The surface that the binder covered on its target, a cupin 2 conserved barrel domain protein from Aminobacteriaceae, was made of beta strands and glycine-rich loops. It offered exposed backbone, leucine side chains and scattered charges, and the binder met it with its first and third helices. All structures and binding outcomes here were computed predictions, and none was measured in an assay.

Target sequence: MIICKDRQQKLKKDNPAGGTGSLHCLYAIPKGEGFSGSSFSMIGTMTLEPGASIGAHLHENDEECFVILSGEGLYEENDGTLHKVCAGDVTLTFRGERHGLSNTGKEPLVFIAMIVQ

Starting binder sequence: SKEEEEKEQKVLQEAKNFALKQVPEKKQANAEKHGGLLTKKQARRIARKAMALVRRKAKEAGVPMAVVRKFRRWLRQLLSLVLNENASDDDDQ

Each candidate was compared with the parent sequence, the best design at that point. The first carried valine in place of Trp74, which had hydrogen-bonded to the target's Glu76 and rested against its Leu82. The prediction was a far worse binder, with no reliable placement on the target. Valine lacks both the broad ring and the hydrogen-bond donor of tryptophan, and either loss may have mattered.

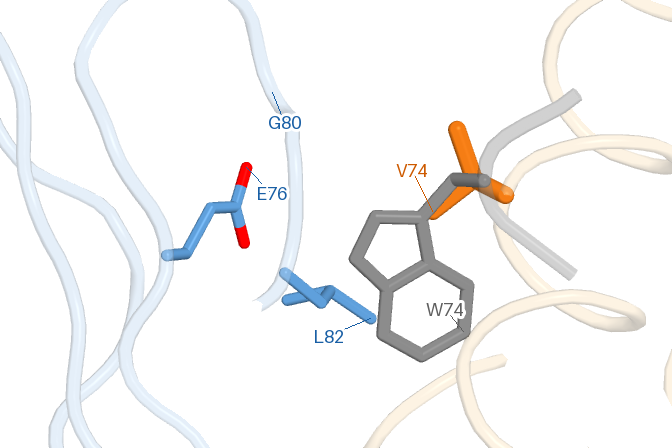
Valine in place of Trp74 near target Glu76, Gly80 and Leu82, with the old side chain gray, the new one orange and target residues blue. Here and below, any dashes link polar atoms that lie close in one sampled model; the description keeps to bonds found in a majority of the models.

The next had phenylalanine in place of Lys16, a salt-bridge partner of target Glu76, and glutamine in place of Ala31, which grazed target Lys106. The predicted consequence was greatly weakened binding, and the complex could not be modelled with confidence. Loss of the charge pair was a plausible cause, but neither substitution was tested alone.

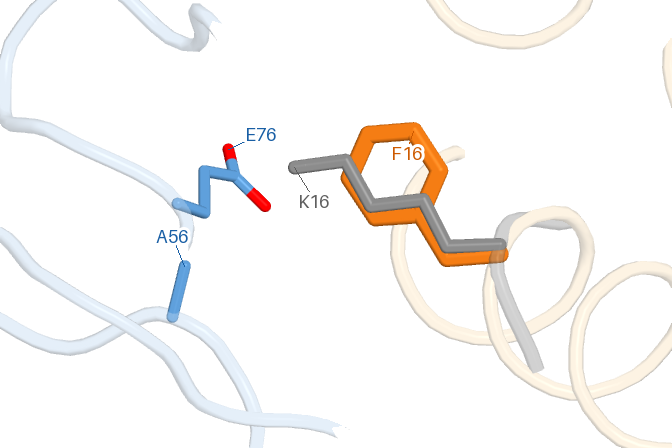
Phenylalanine in place of Lys16, with target Ala56 and Glu76.

Valine was then put in place of Glu5, a first-helix residue without lasting contact with the target. Predicted affinity was maintained at about the parent's level. Valine made no lasting contact either, which suggested that this position lay outside the working interface.

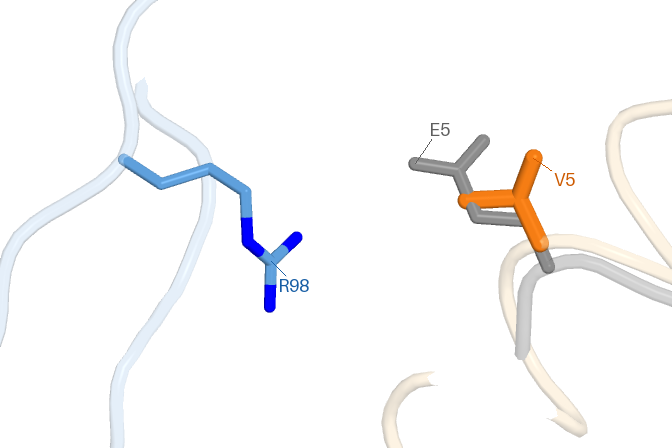
Valine in place of Glu5, with target Arg98.

Serine in place of Leu78 altered a residue that only brushed the target's Leu74 and Leu82. By the prediction, it left the binder holding the target far less tightly. Serine brushed the same residues, but the binder's Gln77 lost its hydrogen bond to the backbone of target Gly80. The leucine may have helped seat the third helix, a role poorly suited to a small polar residue.

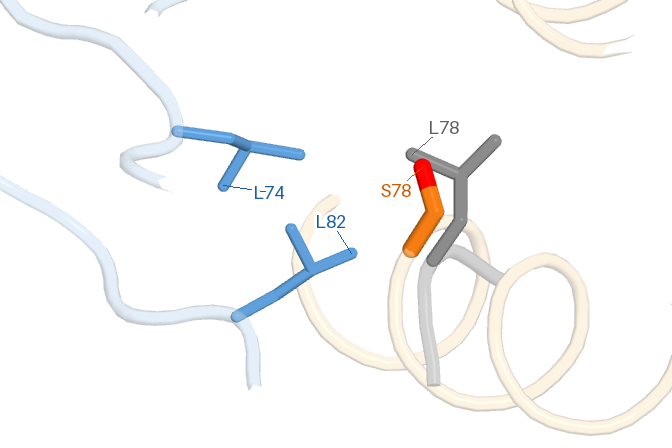
Serine in place of Leu78, with target Leu74 and Leu82.

Aspartate in place of Ser88 changed a binder loop position that had no regular partner on the target. Computed binding was essentially flat. The aspartate also stayed clear, so its charge presumably faced solvent.

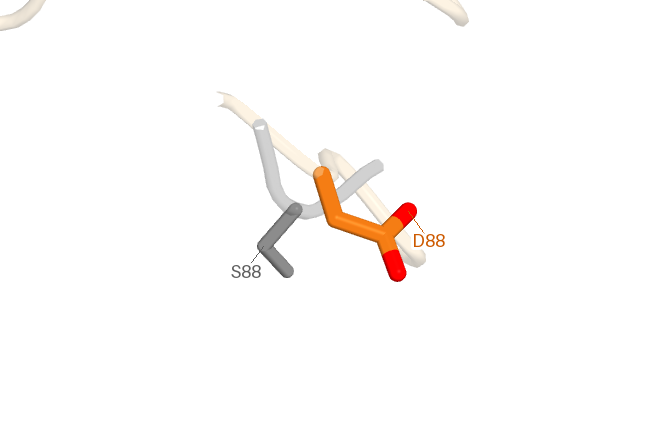
Aspartate in place of Ser88, with no target residue near enough to draw.

Another candidate had threonine in place of both Asn17 and Leu78. The asparagine had hydrogen-bonded to the backbone of target Gly18 and lain against Gly19 and Thr20, while the leucine lightly touched target Leu74 and Leu82. This was predicted to be a much worse binder, and no dependable pose emerged. Either substitution could have been responsible, although serine had already hinted that position 78 tolerated small polar residues poorly.

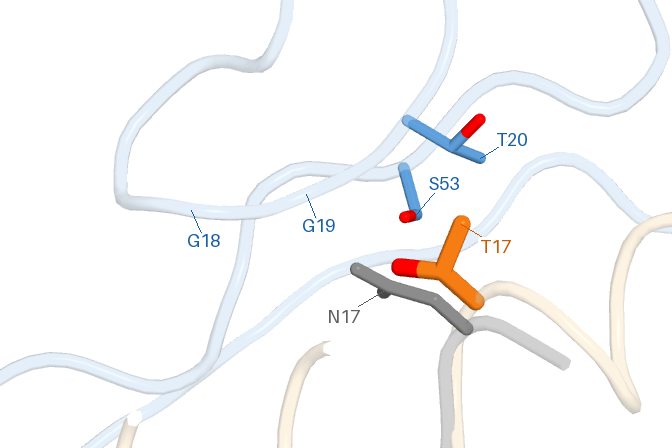
Threonine in place of Asn17, with target Gly18, Gly19, Thr20 and Ser53.

Proline was tried in place of Gln9, which lay along target Arg98 and hydrogen-bonded to it. Weakened binding was the computed result. Proline kept no stable contact with the target and, lacking a backbone amide hydrogen, may also have disturbed the first helix.

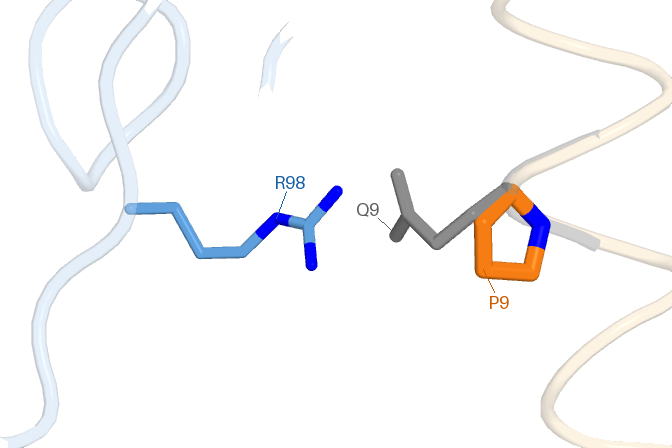
Proline in place of Gln9, with target Arg98.

Serine in place of Gln13 came with glutamine in place of Val23. Gln13 had touched target Gly18 and Gly55 and hydrogen-bonded to the Ala56 backbone, and Val23 had leaned on target Thr104. Predicted affinity held roughly steady. Ser13 bonded to the backbone of target Gly18, while Gln23 found no consistent partner. The new bond may have offset the losses, or the original contacts may have counted for little.

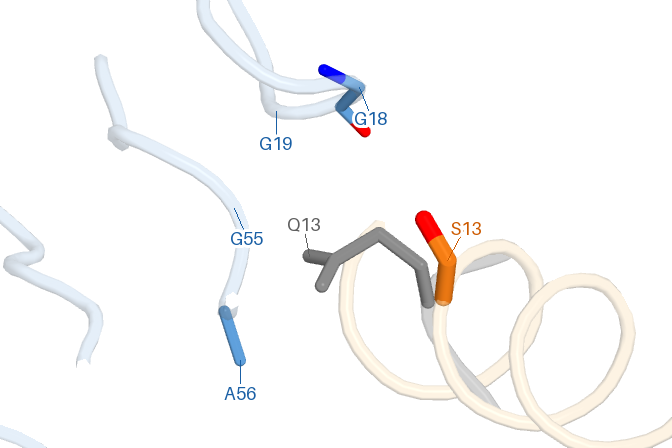
Serine in place of Gln13, with target Gly18, Gly19, Gly55 and Ala56.

Leucine in place of Lys27 was combined with asparagine in place of Gln77. The lysine had skimmed target Glu72 and Thr104, and the glutamine had rested on target Leu82 and hydrogen-bonded to the backbone of Gly80 and Leu82. The pair was predicted to make the binder hold more tightly, and this candidate became the parent sequence. Leu27 scarcely reached Thr104. Asn77 kept only the interactions with Leu82, against which the binder's Leu78 now also settled. The shorter amide may have let the helix sit closer, but this comparison could not divide the credit.

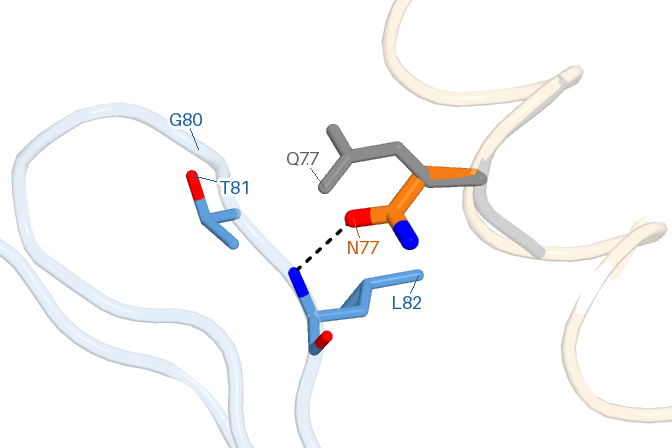
Asparagine in place of Gln77, with target Gly80, Thr81 and Leu82.

With methionine in place of Leu78, which now packed against target Leu82, modelled binding was about level with the new parent. Methionine kept that contact, and the binder's Leu81 additionally reached target His83. Taken with the serine and threonine candidates, this suggested that position 78 needed hydrophobic bulk more than one exact shape.

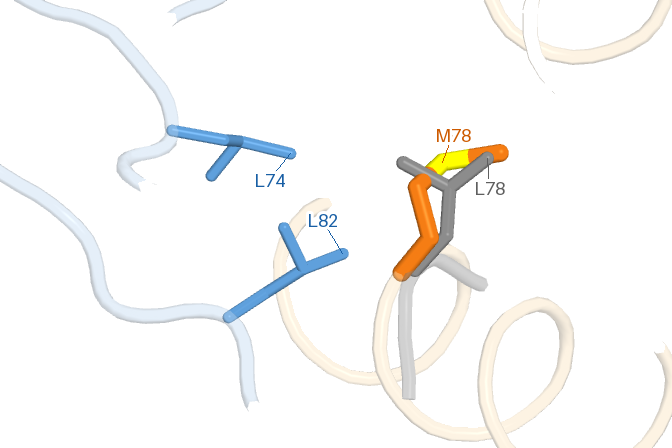
Methionine in place of Leu78, with target Leu74 and Leu82.

Phenylalanine in place of Gln9, the hydrogen-bonding partner of target Arg98, gave no real change in predicted binding. The ring lay against target Ala56 and Arg98, and the binder's Leu27 met target Thr104, while its Gln13 lost both Gly55 and the bond to Ala56. Packing apparently could stand in for polar contacts here, an exchange that proline had not offered.

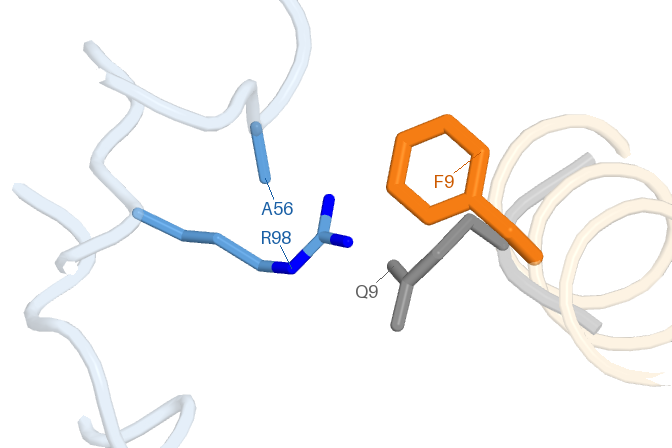
Phenylalanine in place of Gln9, with target Ala56 and Arg98.

Phenylalanine was next put in place of Leu81, which sat against target Leu74, Leu82 and Lys84 and hydrogen-bonded to Lys84 through its backbone. The predicted consequence was strengthened binding, and the substitution was carried forward. The ring kept those neighbors and added His83, although the backbone bond disappeared, as did the contact of the binder's Leu20 with target Ser102. A broad, flat side chain probably covered this largely nonpolar patch of strand more fully.

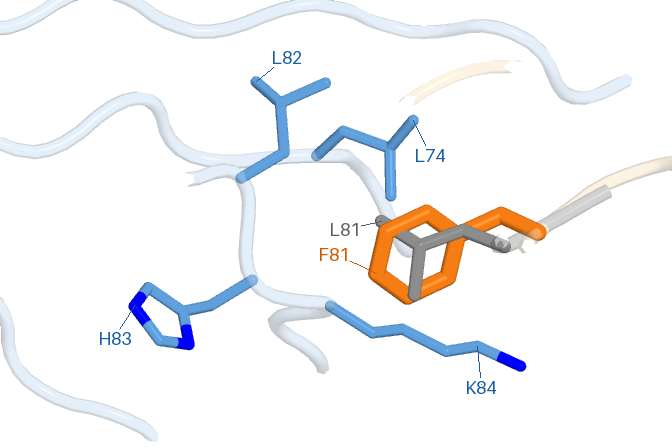
Phenylalanine in place of Leu81, with target Leu74, Leu82, His83 and Lys84.

One candidate restored lysine in place of Leu27, which made only glancing contact with target Thr104 and Lys106. Predicted affinity decreased, even though the lysine hydrogen-bonded to the Thr104 backbone and the binder's Gln13 gained contact with target Gly18. The reversal showed that Leu27 contributed on its own in this parent. The contacts did not explain why, though lysine may have been repelled by target Lys106.

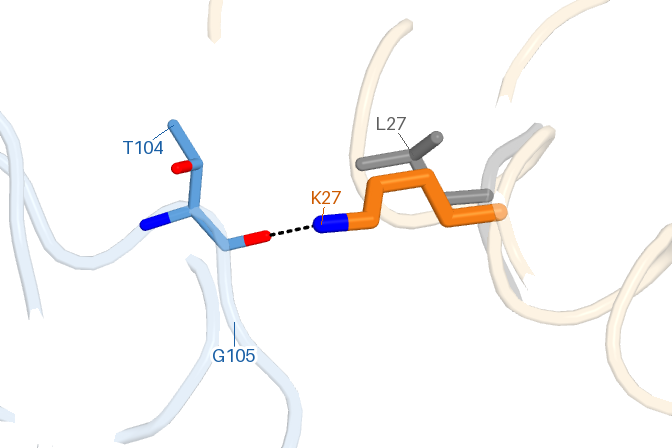
Lysine in place of Leu27, with target Thr104 and Gly105.

Glutamine in place of Trp74 was paired with threonine in place of Asn77. Both old residues had rested on target Leu82, with the tryptophan hydrogen-bonded to Glu76 and the asparagine to the Leu82 backbone. The binder was expected to hold much less tightly as a result. Both new residues still touched Leu82, and Gln74 bonded to Glu76 and the Gly80 backbone, but Thr77 made no hydrogen bond. The binder's Leu78 shifted from target Leu82 to Leu74, its Phe81 lost Leu82, and its Leu20 regained Ser102. Polar bonds seemingly could not make up for the disturbed packing, though the blame could not be assigned to either substitution.

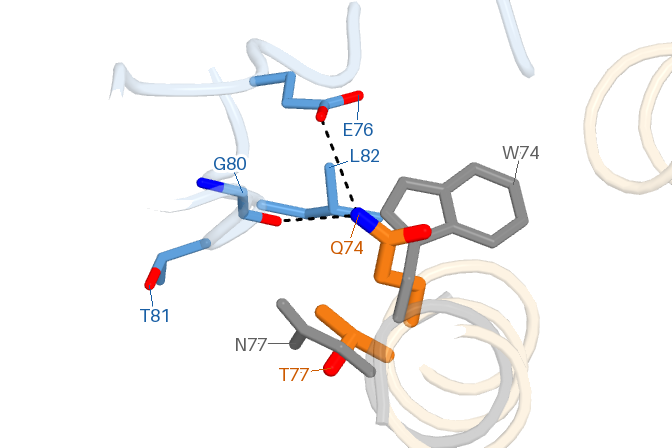
Glutamine in place of Trp74 and threonine in place of Asn77, with target Glu76, Gly80, Thr81 and Leu82.

Phenylalanine in place of Pro24, which touched target Gly51, sent computed binding up, and this candidate became the parent sequence. The ring spread across target Pro50, Gly51 and Thr104, while the binder's Gln13 and Leu20 picked up target Gly18 and Ser102, respectively. Proline and glycine present surfaces on which aromatic rings lie readily, which probably accounted for the gain.

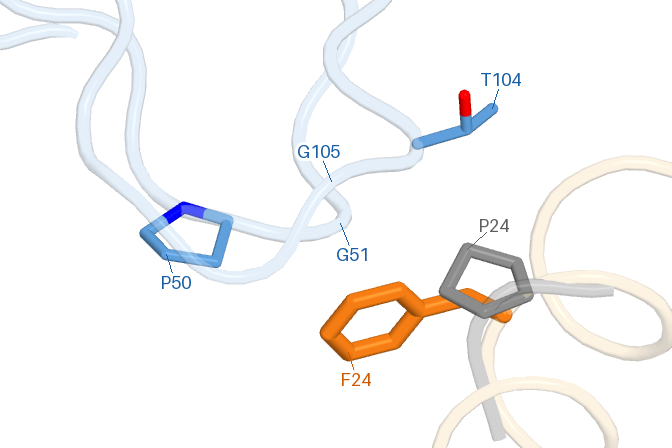
Phenylalanine in place of Pro24, with target Pro50, Gly51, Thr104 and Gly105.

Serine in place of Phe24, the ring covering target Pro50, Gly51 and Thr104, made a worse binder in the prediction. Serine only just reached Gly51. The earlier gain therefore seemed to come from the ring's packing more than from the removal of proline.

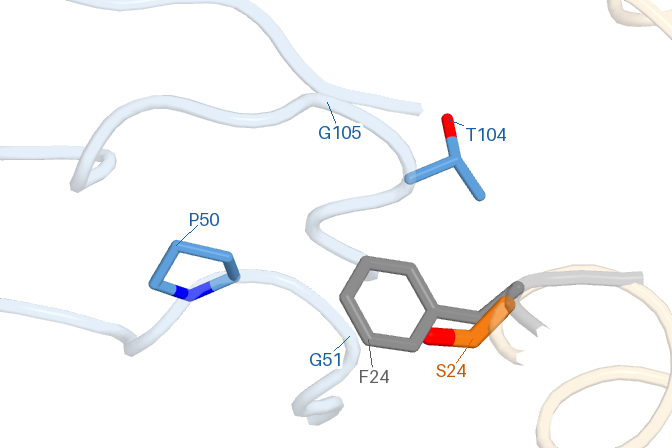
Serine in place of Phe24, with target Pro50, Gly51, Thr104 and Gly105.

Tyrosine in place of Phe24, over the same patch, left predicted binding largely preserved. It lay on target Pro50 and Gly51 without packing against Thr104. The ring over the proline and glycine appeared to be what counted, and the hydroxyl brought no evident advantage.

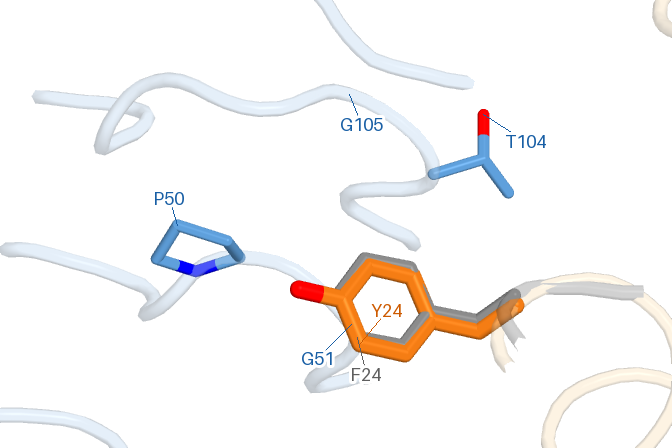
Tyrosine in place of Phe24, with target Pro50, Gly51, Thr104 and Gly105.

Aspartate was put in place of Asn17, which hydrogen-bonded to the backbone of target Gly18 and lay against Gly19 and Thr20. Predicted affinity fell relative to the parent. Aspartate kept the packing but lost the bond. Although similar in shape, it has no amide hydrogen to give a backbone carbonyl, which was the likely reason.

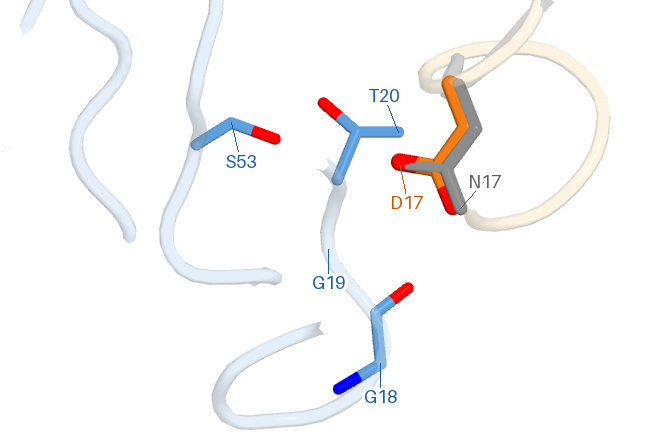
Aspartate in place of Asn17, with target Gly18, Gly19, Thr20 and Ser53.

The best design overall carried phenylalanine in place of both Pro24 and Leu81, leucine in place of Lys27 and asparagine in place of Gln77. It was predicted to bind far better than the starting design, through a confidently modelled interface.

Final binder sequence: SKEEEEKEQKVLQEAKNFALKQVFEKLQANAEKHGGLLTKKQARRIARKAMALVRRKAKEAGVPMAVVRKFRRWLRNLLSFVLNENASDDDDQ

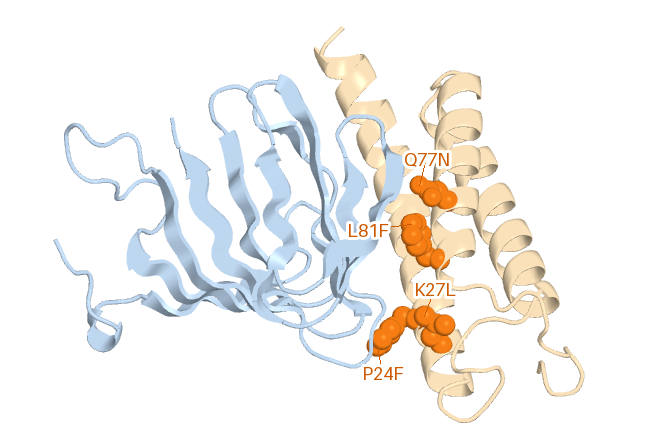
The final complex, with the target pale blue, the binder pale orange and the side chains that differ from the start as orange spheres.

For this target, the predictions favored nonpolar packing supported by well-placed polar groups. On the binder's third helix, that meant tryptophan at 74, phenylalanine at 81 and leucine or methionine at 78, gathered around target Leu82. Asparagine at 77 bonded to the backbone there, although its separate benefit was never established. On the first helix, they favored an aromatic ring at 24 over target Pro50 and Gly51, a hydrogen-bond donor such as asparagine at 17 for the Gly18 backbone, and leucine over lysine at 27. Lysine at 16, opposite target Glu76, appeared worth keeping on less direct evidence.

Binder position 9 accepted glutamine or phenylalanine against target Arg98, and positions 5, 13, 23 and 88 tolerated the substitutions tried. The predictions argued against proline at 9, aspartate at 17 and smaller side chains at 24, 74 or 78, and an added hydrogen bond was no assurance of tighter binding.